Engineer: The target is YtxJ, a bacillithiol system redox-active protein from a Candidatus Parcubacteria bacterium, and the binder is a nanobody.

Target sequence: MLIVFKHSKTCPVSMAAKERLSAVDYLLPDIYELIVQESGELSQLIAQELELKHESPQVLVIHQGKLVYDQDHDKIRGDELVDFVKNLQRENK

Starting nanobody: QVQLQESGGGLVQAGGSLRLSCAASGSVISDFQITWYRQAPGKQREWVATMSRGGYTAYASSVEGRFTLSRDNAKNTVYLQMNSLKPEDTAVYYCNLREGGRDYWGQGTQVTVSS

Structure prediction before any mutation:
């Protein structure tokens, strides 16, 4: 399972989303941060390969090579992500 | 273009059950993410439950153990089974479908739980 968080360092919406995720990161596997100002080509490649509209901020989970979960902007919730990851690990999929 | 229709709301006494449906139509969708939200008068919209692509689930702590998501792929429909309902579950329930990072919203269905 791979958790990616795409965000902007200068956008208040991205900073707020980062704070919500940081509050629960001790309950999660490593979150790979992708800062869109620094890794724009990688951000575009991810959007293309997953057929997933690019957003910033955006959180996504890849499991067994497939996109299984994504949320962006104000829908990024720490409690949702934590419970999702917990249940995904228990279903052993 | 994707269209969503919620149904199954109504008036129920505390301790009762309801099953909400979120039916998707329009463009053919083989796998999608559905999230249920609810909003009570004068309150902010609250996350309830999510069924991801591949059928994995997440629940808000306030509904865990009482609400269950299920999916009928032949009907492009996700169900929210709500058991042991409480007055604080009273709200308009909305489904949100995500496909390719785009959001689609239903119109909402009212759930009223009387004591």
């Amino acid at each position: 399972m791979l958790i990616v968080f795409k965000h902007s360092k200068t956008c208040p919406v991205s900073m707020a989303a980062k704070e919500r995720l940081s509050a629960v990161d001790y309950l999660l596997p490593d979150i790979y941060e992708l800062i869109v100002q620094e890794s724009g080509e990688l951000s575009q490649l991810i959007a293309q390969e997953l057929e997933l509209k690019h957003e910033s901020p955006q959180v996504l989970v890849i499991h067994q090579g497939k996109l299984v979960y994504d949320q962006d902007h104000d829908k990024i919730r720490g409690d949702e992500l934590v419970d999702f990851v917990k249940n995904l690990q228990r279903e052993n999929k | 273009q994707v269209q969503l229709q919620e149904s199954g709301g109504g008036l129920v006494q505390a301790g009762g059950s309801l099953r909400l449906s979120c039916a998707a139509s329009g463009s053919v969708i083989s796998d999608f993410q559905i999230t249920w939200y609810r909003q009570a008068p004068g309150k902010q919209r609250e996350w309830v439950a999510t069924m991801s692509r591949g059928g994995y689930t997440a629940y808000a702590s306030s509904v865990e153990g009482r609400f269950t998501l299920s999916r009928d792929n032949a009907k492009n429909t996700v169900y929210l089974q709500m058991n042991s309902l409480k007055p604080e579950d009273t709200a308009v329930y909305y489904c949100n479908l995500r496909e390719g990072g785009r959001d689609y919203w239903g119109q909402g269905t009212q759930v009223t739980v009387s004591s």

How does it sit?

Analyst: All structures here are computed, and every gain, loss or tie is an estimate rather than a measurement. Numbering is sequential along each chain, not an antibody scheme.

The nanobody's CDR2 lies against a target helix carrying Glu80, Asp83 and Phe84, and reaches the strand running from Leu67 to Asp72. Gln33 in CDR1 and Arg98 in CDR3 also meet that strand, while framework Trp47 rests on the target's Arg77, Asp79 and Glu80.

Engineer: In the binder, Thr50 hydrogen-bonds to target Glu80, and Gly100 pairs backbones with target Lys53. Is T50S/G100A neutral for binding?

Analyst: No, it is predicted to be strongly detrimental. Both bonds survive, though binder Ser52 loses its bond to the target's Val68 backbone. The contacts don't reveal which mutation is responsible.

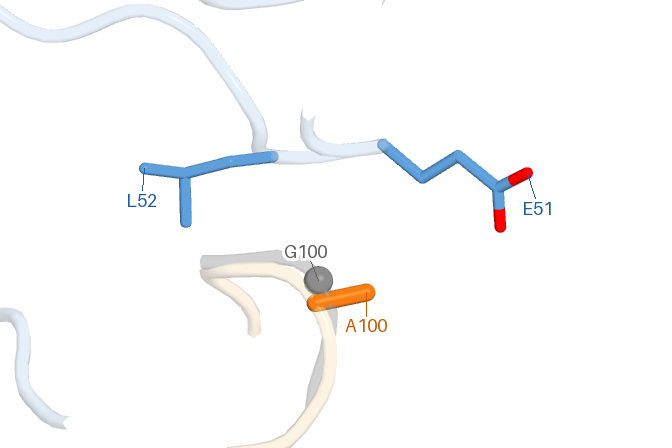
G100A near target Glu51 and Leu52, with the old side chain gray, the new one orange and target residues blue. Throughout, dashed lines are the polar contacts of just the one model drawn; the text goes by what most predictions agree on, which may be fewer bonds.

Engineer: Binder Gln33 lies against target Tyr69 and hydrogen-bonds to the Asp70 backbone. What's the likely effect of Q33W/G100L, which also replaces the glycine paired with target Lys53?

Analyst: Likely a large loss in binding. No reliable pose emerges. Both mutations add bulk, so crowding is plausible at either site.

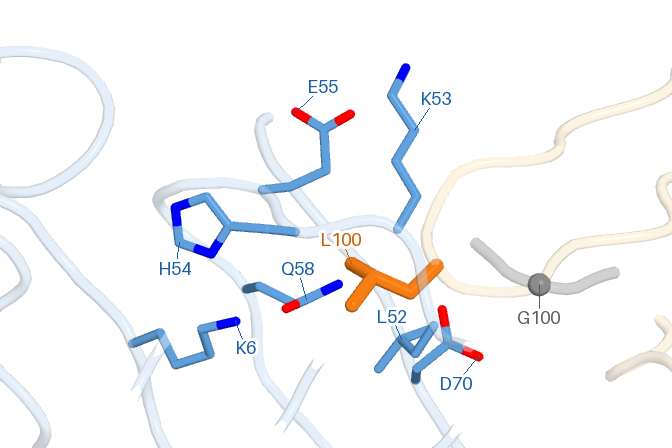
G100L overlaid on the baseline pose, near target Leu52, Lys53, His54 and Asp70.

Engineer: Q33H/S52L changes that glutamine along with binder Ser52, which bonds to the target's Val68 backbone and touches Phe84. Does affinity improve?

Analyst: No, predicted affinity drops sharply. The nanobody docks differently: His33 bonds to target Asp30, both new residues touch Tyr32, and Leu52 also meets Leu2. Giving up two bonds to the strand may undermine the original arrangement.

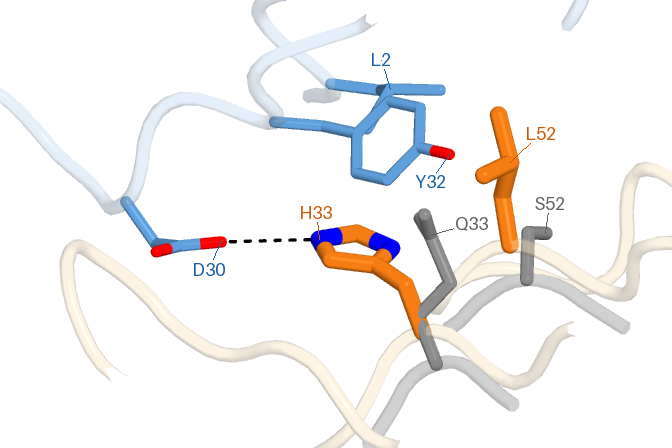
Q33H/S52L with the binders overlaid, near target Leu2, Asp30 and Tyr32.

Engineer: Is Q33L alone, at the contact with target Tyr69 and Asp70, a neutral change?

Analyst: No, it is expected to be very detrimental, and the pose becomes uncertain. Leucine is close to glutamine in size but has no side-chain hydrogen-bond donor, which suggests the bond to the target backbone matters.

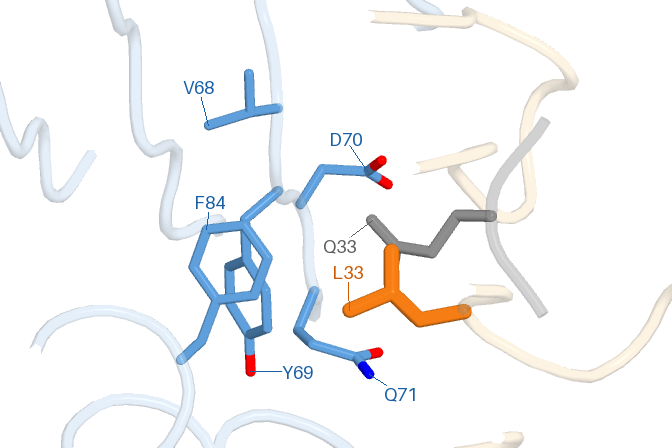
Q33L beside target Tyr69, Asp70 and Gln71.

Engineer: Binder Gly101 only grazes target Leu52, Lys53, Asp70 and Asp72. What's the likely effect of G101S?

Analyst: Likely a large loss, with no dependable pose. Glycine can adopt backbone angles that other residues find costly, so it may shape CDR3 despite touching so little.

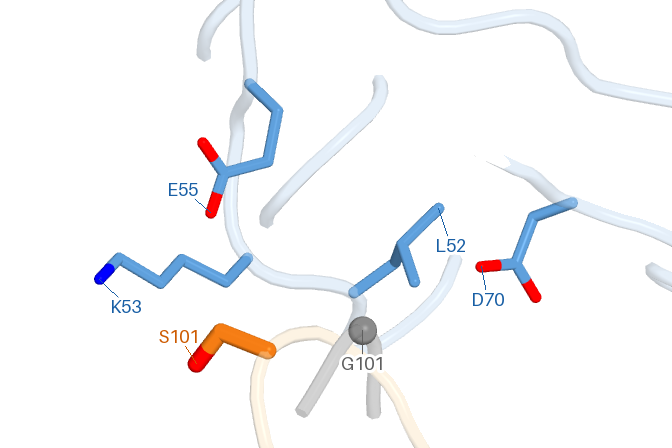
G101S near target Leu52, Lys53 and Asp70.

Engineer: T35L/G101L changes the same glycine and binder Thr35, which just brushes target Gln71 and Glu80. Can you tell me whether affinity improves?

Analyst: No, predicted affinity falls steeply. The complex has no trustworthy pose. Losing the glycine could be enough, so this says little about position 35.

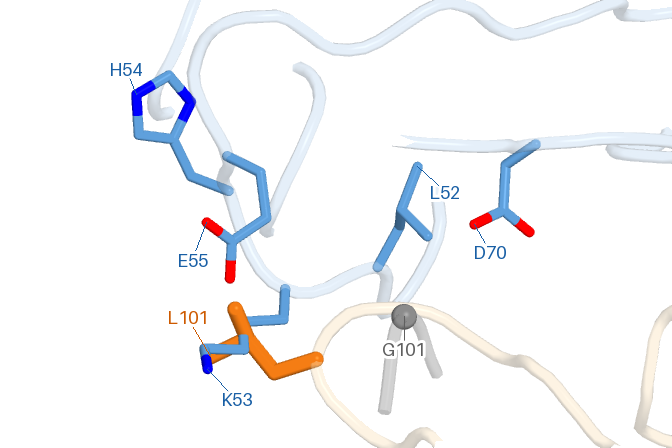
G101L overlaid on the baseline pose, near target Leu52, Lys53 and Asp70.

Engineer: Is S52N neutral, at the serine that meets target Val68 and Phe84?

Analyst: No, it is computed to be strongly detrimental. Asn52 still touches Phe84, but the Val68 bond disappears, as does the bond from binder Tyr59's backbone to target Asp83. The larger side chain may push CDR2 out of place.

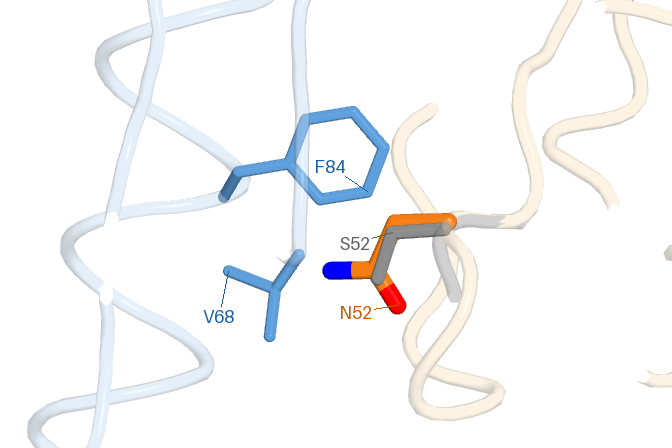
S52N beside target Val68 and Phe84.

Engineer: What's the likely effect of Q33R on the glutamine facing target Tyr69 and Asp70?

Analyst: Likely a large loss in binding. There is no convincing pose. Arginine can donate hydrogen bonds, so that ability alone seems insufficient; glutamine's length and neutral amide probably suit the site.

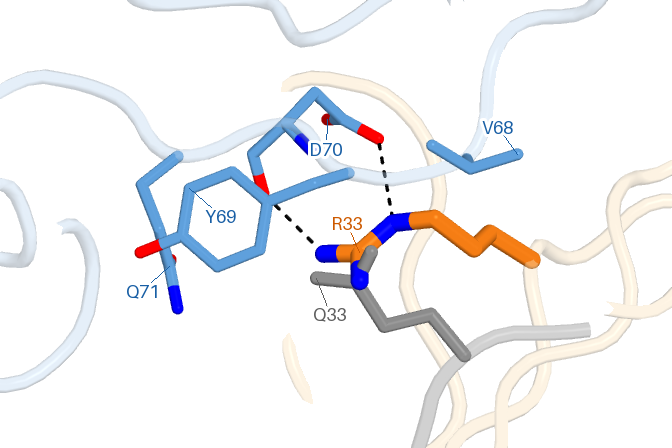
Q33R beside target Val68, Tyr69, Asp70 and Gln71.

Engineer: Binder Tyr59 and Gly100 use their backbones to bond to target Asp83 and Lys53, respectively. Does Y59R/G100K improve affinity?

Analyst: No, predicted affinity drops a long way. Both bonds remain, and Lys100 even adds a salt bridge to target Glu51, so the contacts don't explain it. An exposed salt bridge often gains little, because water already satisfies both charges.

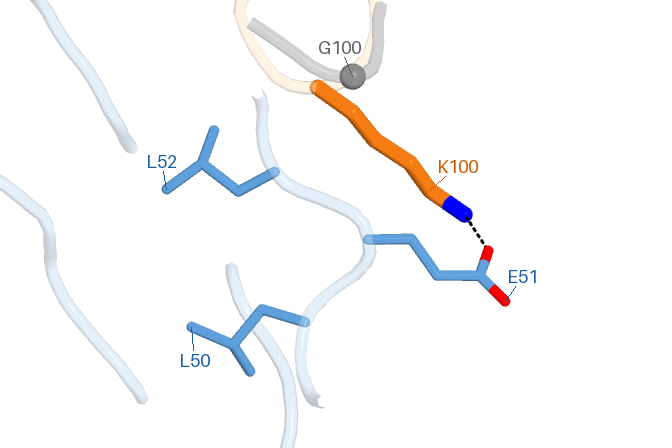
G100K near target Leu50, Glu51 and Leu52.

Engineer: Binder Ala58 sits against target Asp83 and Phe84, while Gly101 skims the Leu52 and Lys53 loop. Is A58Y/G101Y neutral?

Analyst: No, it is predicted to be highly detrimental. The pose is unresolved. Tyrosine may not fit against the helix, but the simultaneous glycine replacement prevents a separate verdict.

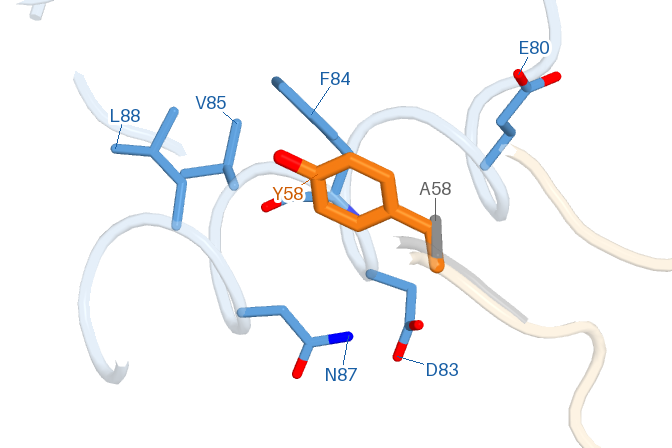
A58Y overlaid on the baseline pose, near target Glu80, Asp83, Phe84 and Asn87.

Engineer: Binder Tyr56 spans target Val68, Phe84, Leu88 and Glu91. What's the likely effect of Y56L?

Analyst: Likely a large loss in binding. Leu56 retains only Leu88, and binder Ser52 and Arg53 both lose their bonds to target Val68. Leucine seems to cover less of the patch without offering a polar contact in return, loosening the loop.

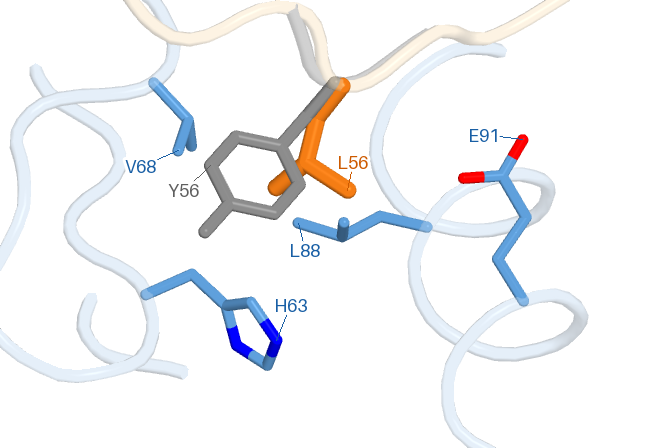
Y56L with the binders overlaid, near target His63, Val68, Leu88 and Glu91.

Engineer: S52G/Y59Q replaces the serine at target Val68 and Phe84, and the tyrosine whose backbone bonds to Asp83. Does affinity improve?

Analyst: Yes, predicted affinity improves, and this variant becomes the baseline. Gly52 gives up the serine's bond and hardly touches the target. Gln59 keeps the Asp83 bond, and binder Tyr56 now also reaches target His63. Glycine may let CDR2 settle better, but neither mutation appears alone, so the credit belongs to the pair.

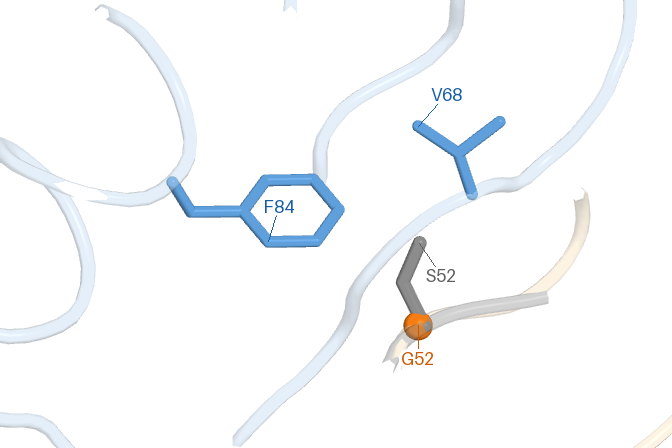
S52G beside target Val68 and Phe84.

Engineer: On that baseline, is G101W neutral, given the glycine's faint contacts around target Lys53 and Asp70?

Analyst: No, it is expected to be detrimental, so the baseline stands. Trp101 rests on target Leu52 and Lys53. That packing may partly offset the loss of glycine's flexibility, since the setback is milder than serine's on the earlier baseline.

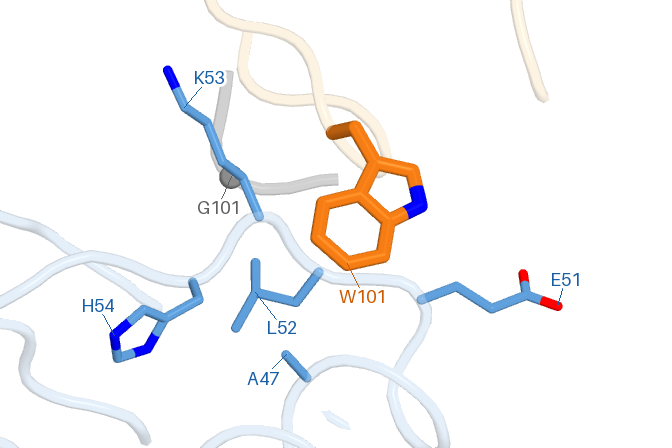
G101W with the binders overlaid, near target Glu51, Leu52, Lys53 and His54.

Engineer: Binder Asp103 forms a salt bridge with target Lys75 but lies near the like-charged Asp72. What's the likely effect of G101S/D103I, which also replaces the lightly touching glycine?

Analyst: Likely a large loss. The nanobody shifts to another pose, with Ser101 on target Arg77 and Ile103 on Glu80. Removing the salt bridge may contribute, but G101S already fares badly alone.

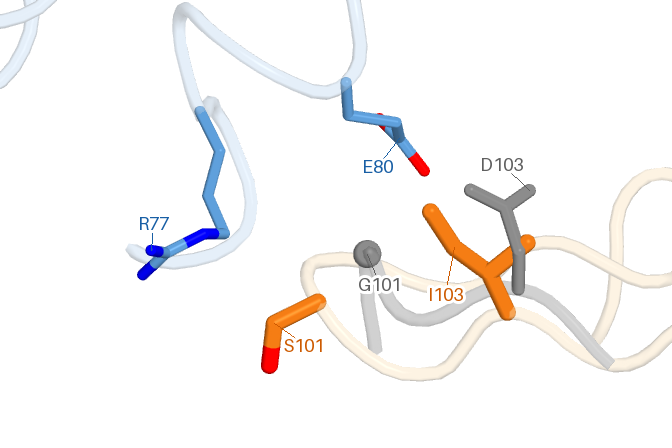
G101S/D103I with the binders overlaid, near target Arg77 and Glu80.

Engineer: Binder Tyr56 now touches target His63, Val68, Phe84, Leu88 and Glu91. Can you tell me whether Y56T improves affinity?

Analyst: Yes, predicted affinity improves, and the mutation joins S52G/Y59Q in the baseline. Thr56 leaves His63 and Val68, packs against Phe84, Asn87, Leu88 and Glu91, and hydrogen-bonds to Glu91. Binder Glu64 also no longer sits close to the like-charged target Asp83. Threonine probably suits this partly greasy, partly polar helix face by offering both a methyl and a hydroxyl. Leucine lacks the hydroxyl, though its result comes from a different baseline.

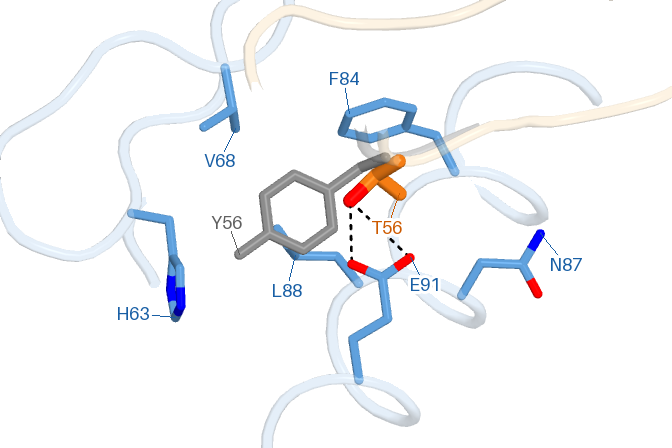
Y56T among target His63, Val68, Phe84, Asn87, Leu88 and Glu91.

Engineer: Binder Arg53 lies on target Leu67 and Val68, pairs backbones with Val68, and forms a salt bridge with Asp70. Is R53H neutral?

Analyst: Yes, it is predicted to be about neutral, and the baseline keeps arginine. His53 preserves the packing and backbone bond, adds contact with target Tyr69, and hydrogen-bonds to Asp70. Those contacts plausibly make up for the salt bridge.

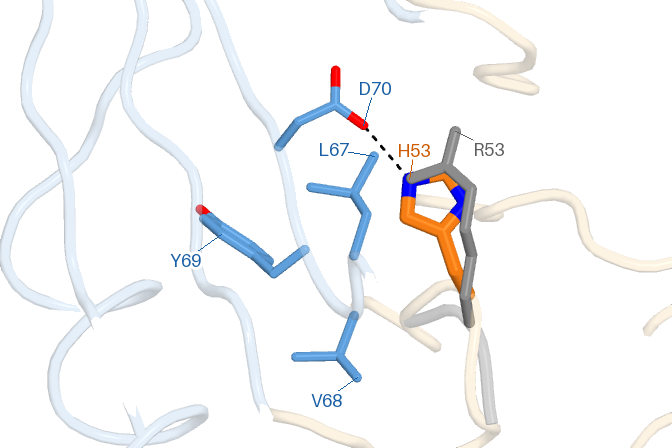
R53H beside target Leu67, Val68, Tyr69 and Asp70.

Engineer: Which design comes out best overall?

Analyst: The one carrying S52G/Y56T/Y59Q, all in CDR2. It is predicted to bind far better than the starting nanobody, with a confidently modelled interface.

Final nanobody: QVQLQESGGGLVQAGGSLRLSCAASGSVISDFQITWYRQAPGKQREWVATMGRGGTTAQASSVEGRFTLSRDNAKNTVYLQMNSLKPEDTAVYYCNLREGGRDYWGQGTQVTVSS

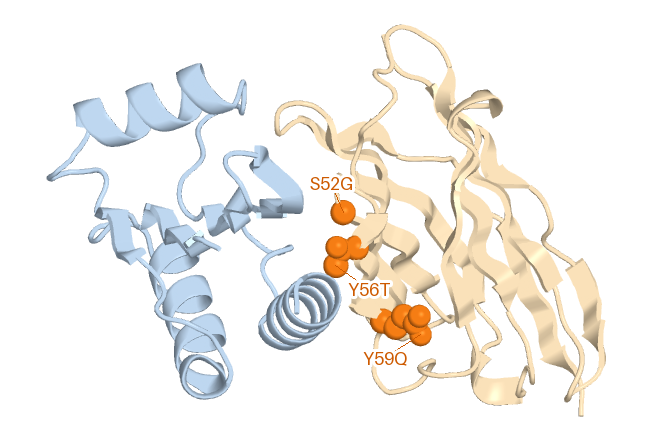
The final complex, with the target pale blue, the binder pale orange and the side chains changed by S52G/Y56T/Y59Q as orange spheres.

Engineer: What does this target want from a binder?

Analyst: The predictions favor a hold on both the strand and the helix. Along the strand, they favor binder Gln33 bonding to the target's Asp70 backbone, and arginine or histidine at binder position 53, pairing with Val68 and engaging Asp70. Binder Arg98 bridges to target Asp70 and Asp72, though no variant probes it.

Along the helix, they favor a compact CDR2: threonine at binder position 56 for packing and a bond to target Glu91, and Gly52 together with Gln59. Binder Trp47, Thr50 and Ala58 supply further contacts, as do backbone bonds from positions 57 and 59, but their individual worth is unresolved.

In CDR3, they favor keeping Gly101 and, less certainly, Gly100 and Asp103, which only change alongside other residues. They disfavor replacing Gln33, enlarging position 52 and putting leucine at 56. Extra bulk or a new salt bridge is no assurance of better predicted binding here, and a residue that hardly touches the target can still matter.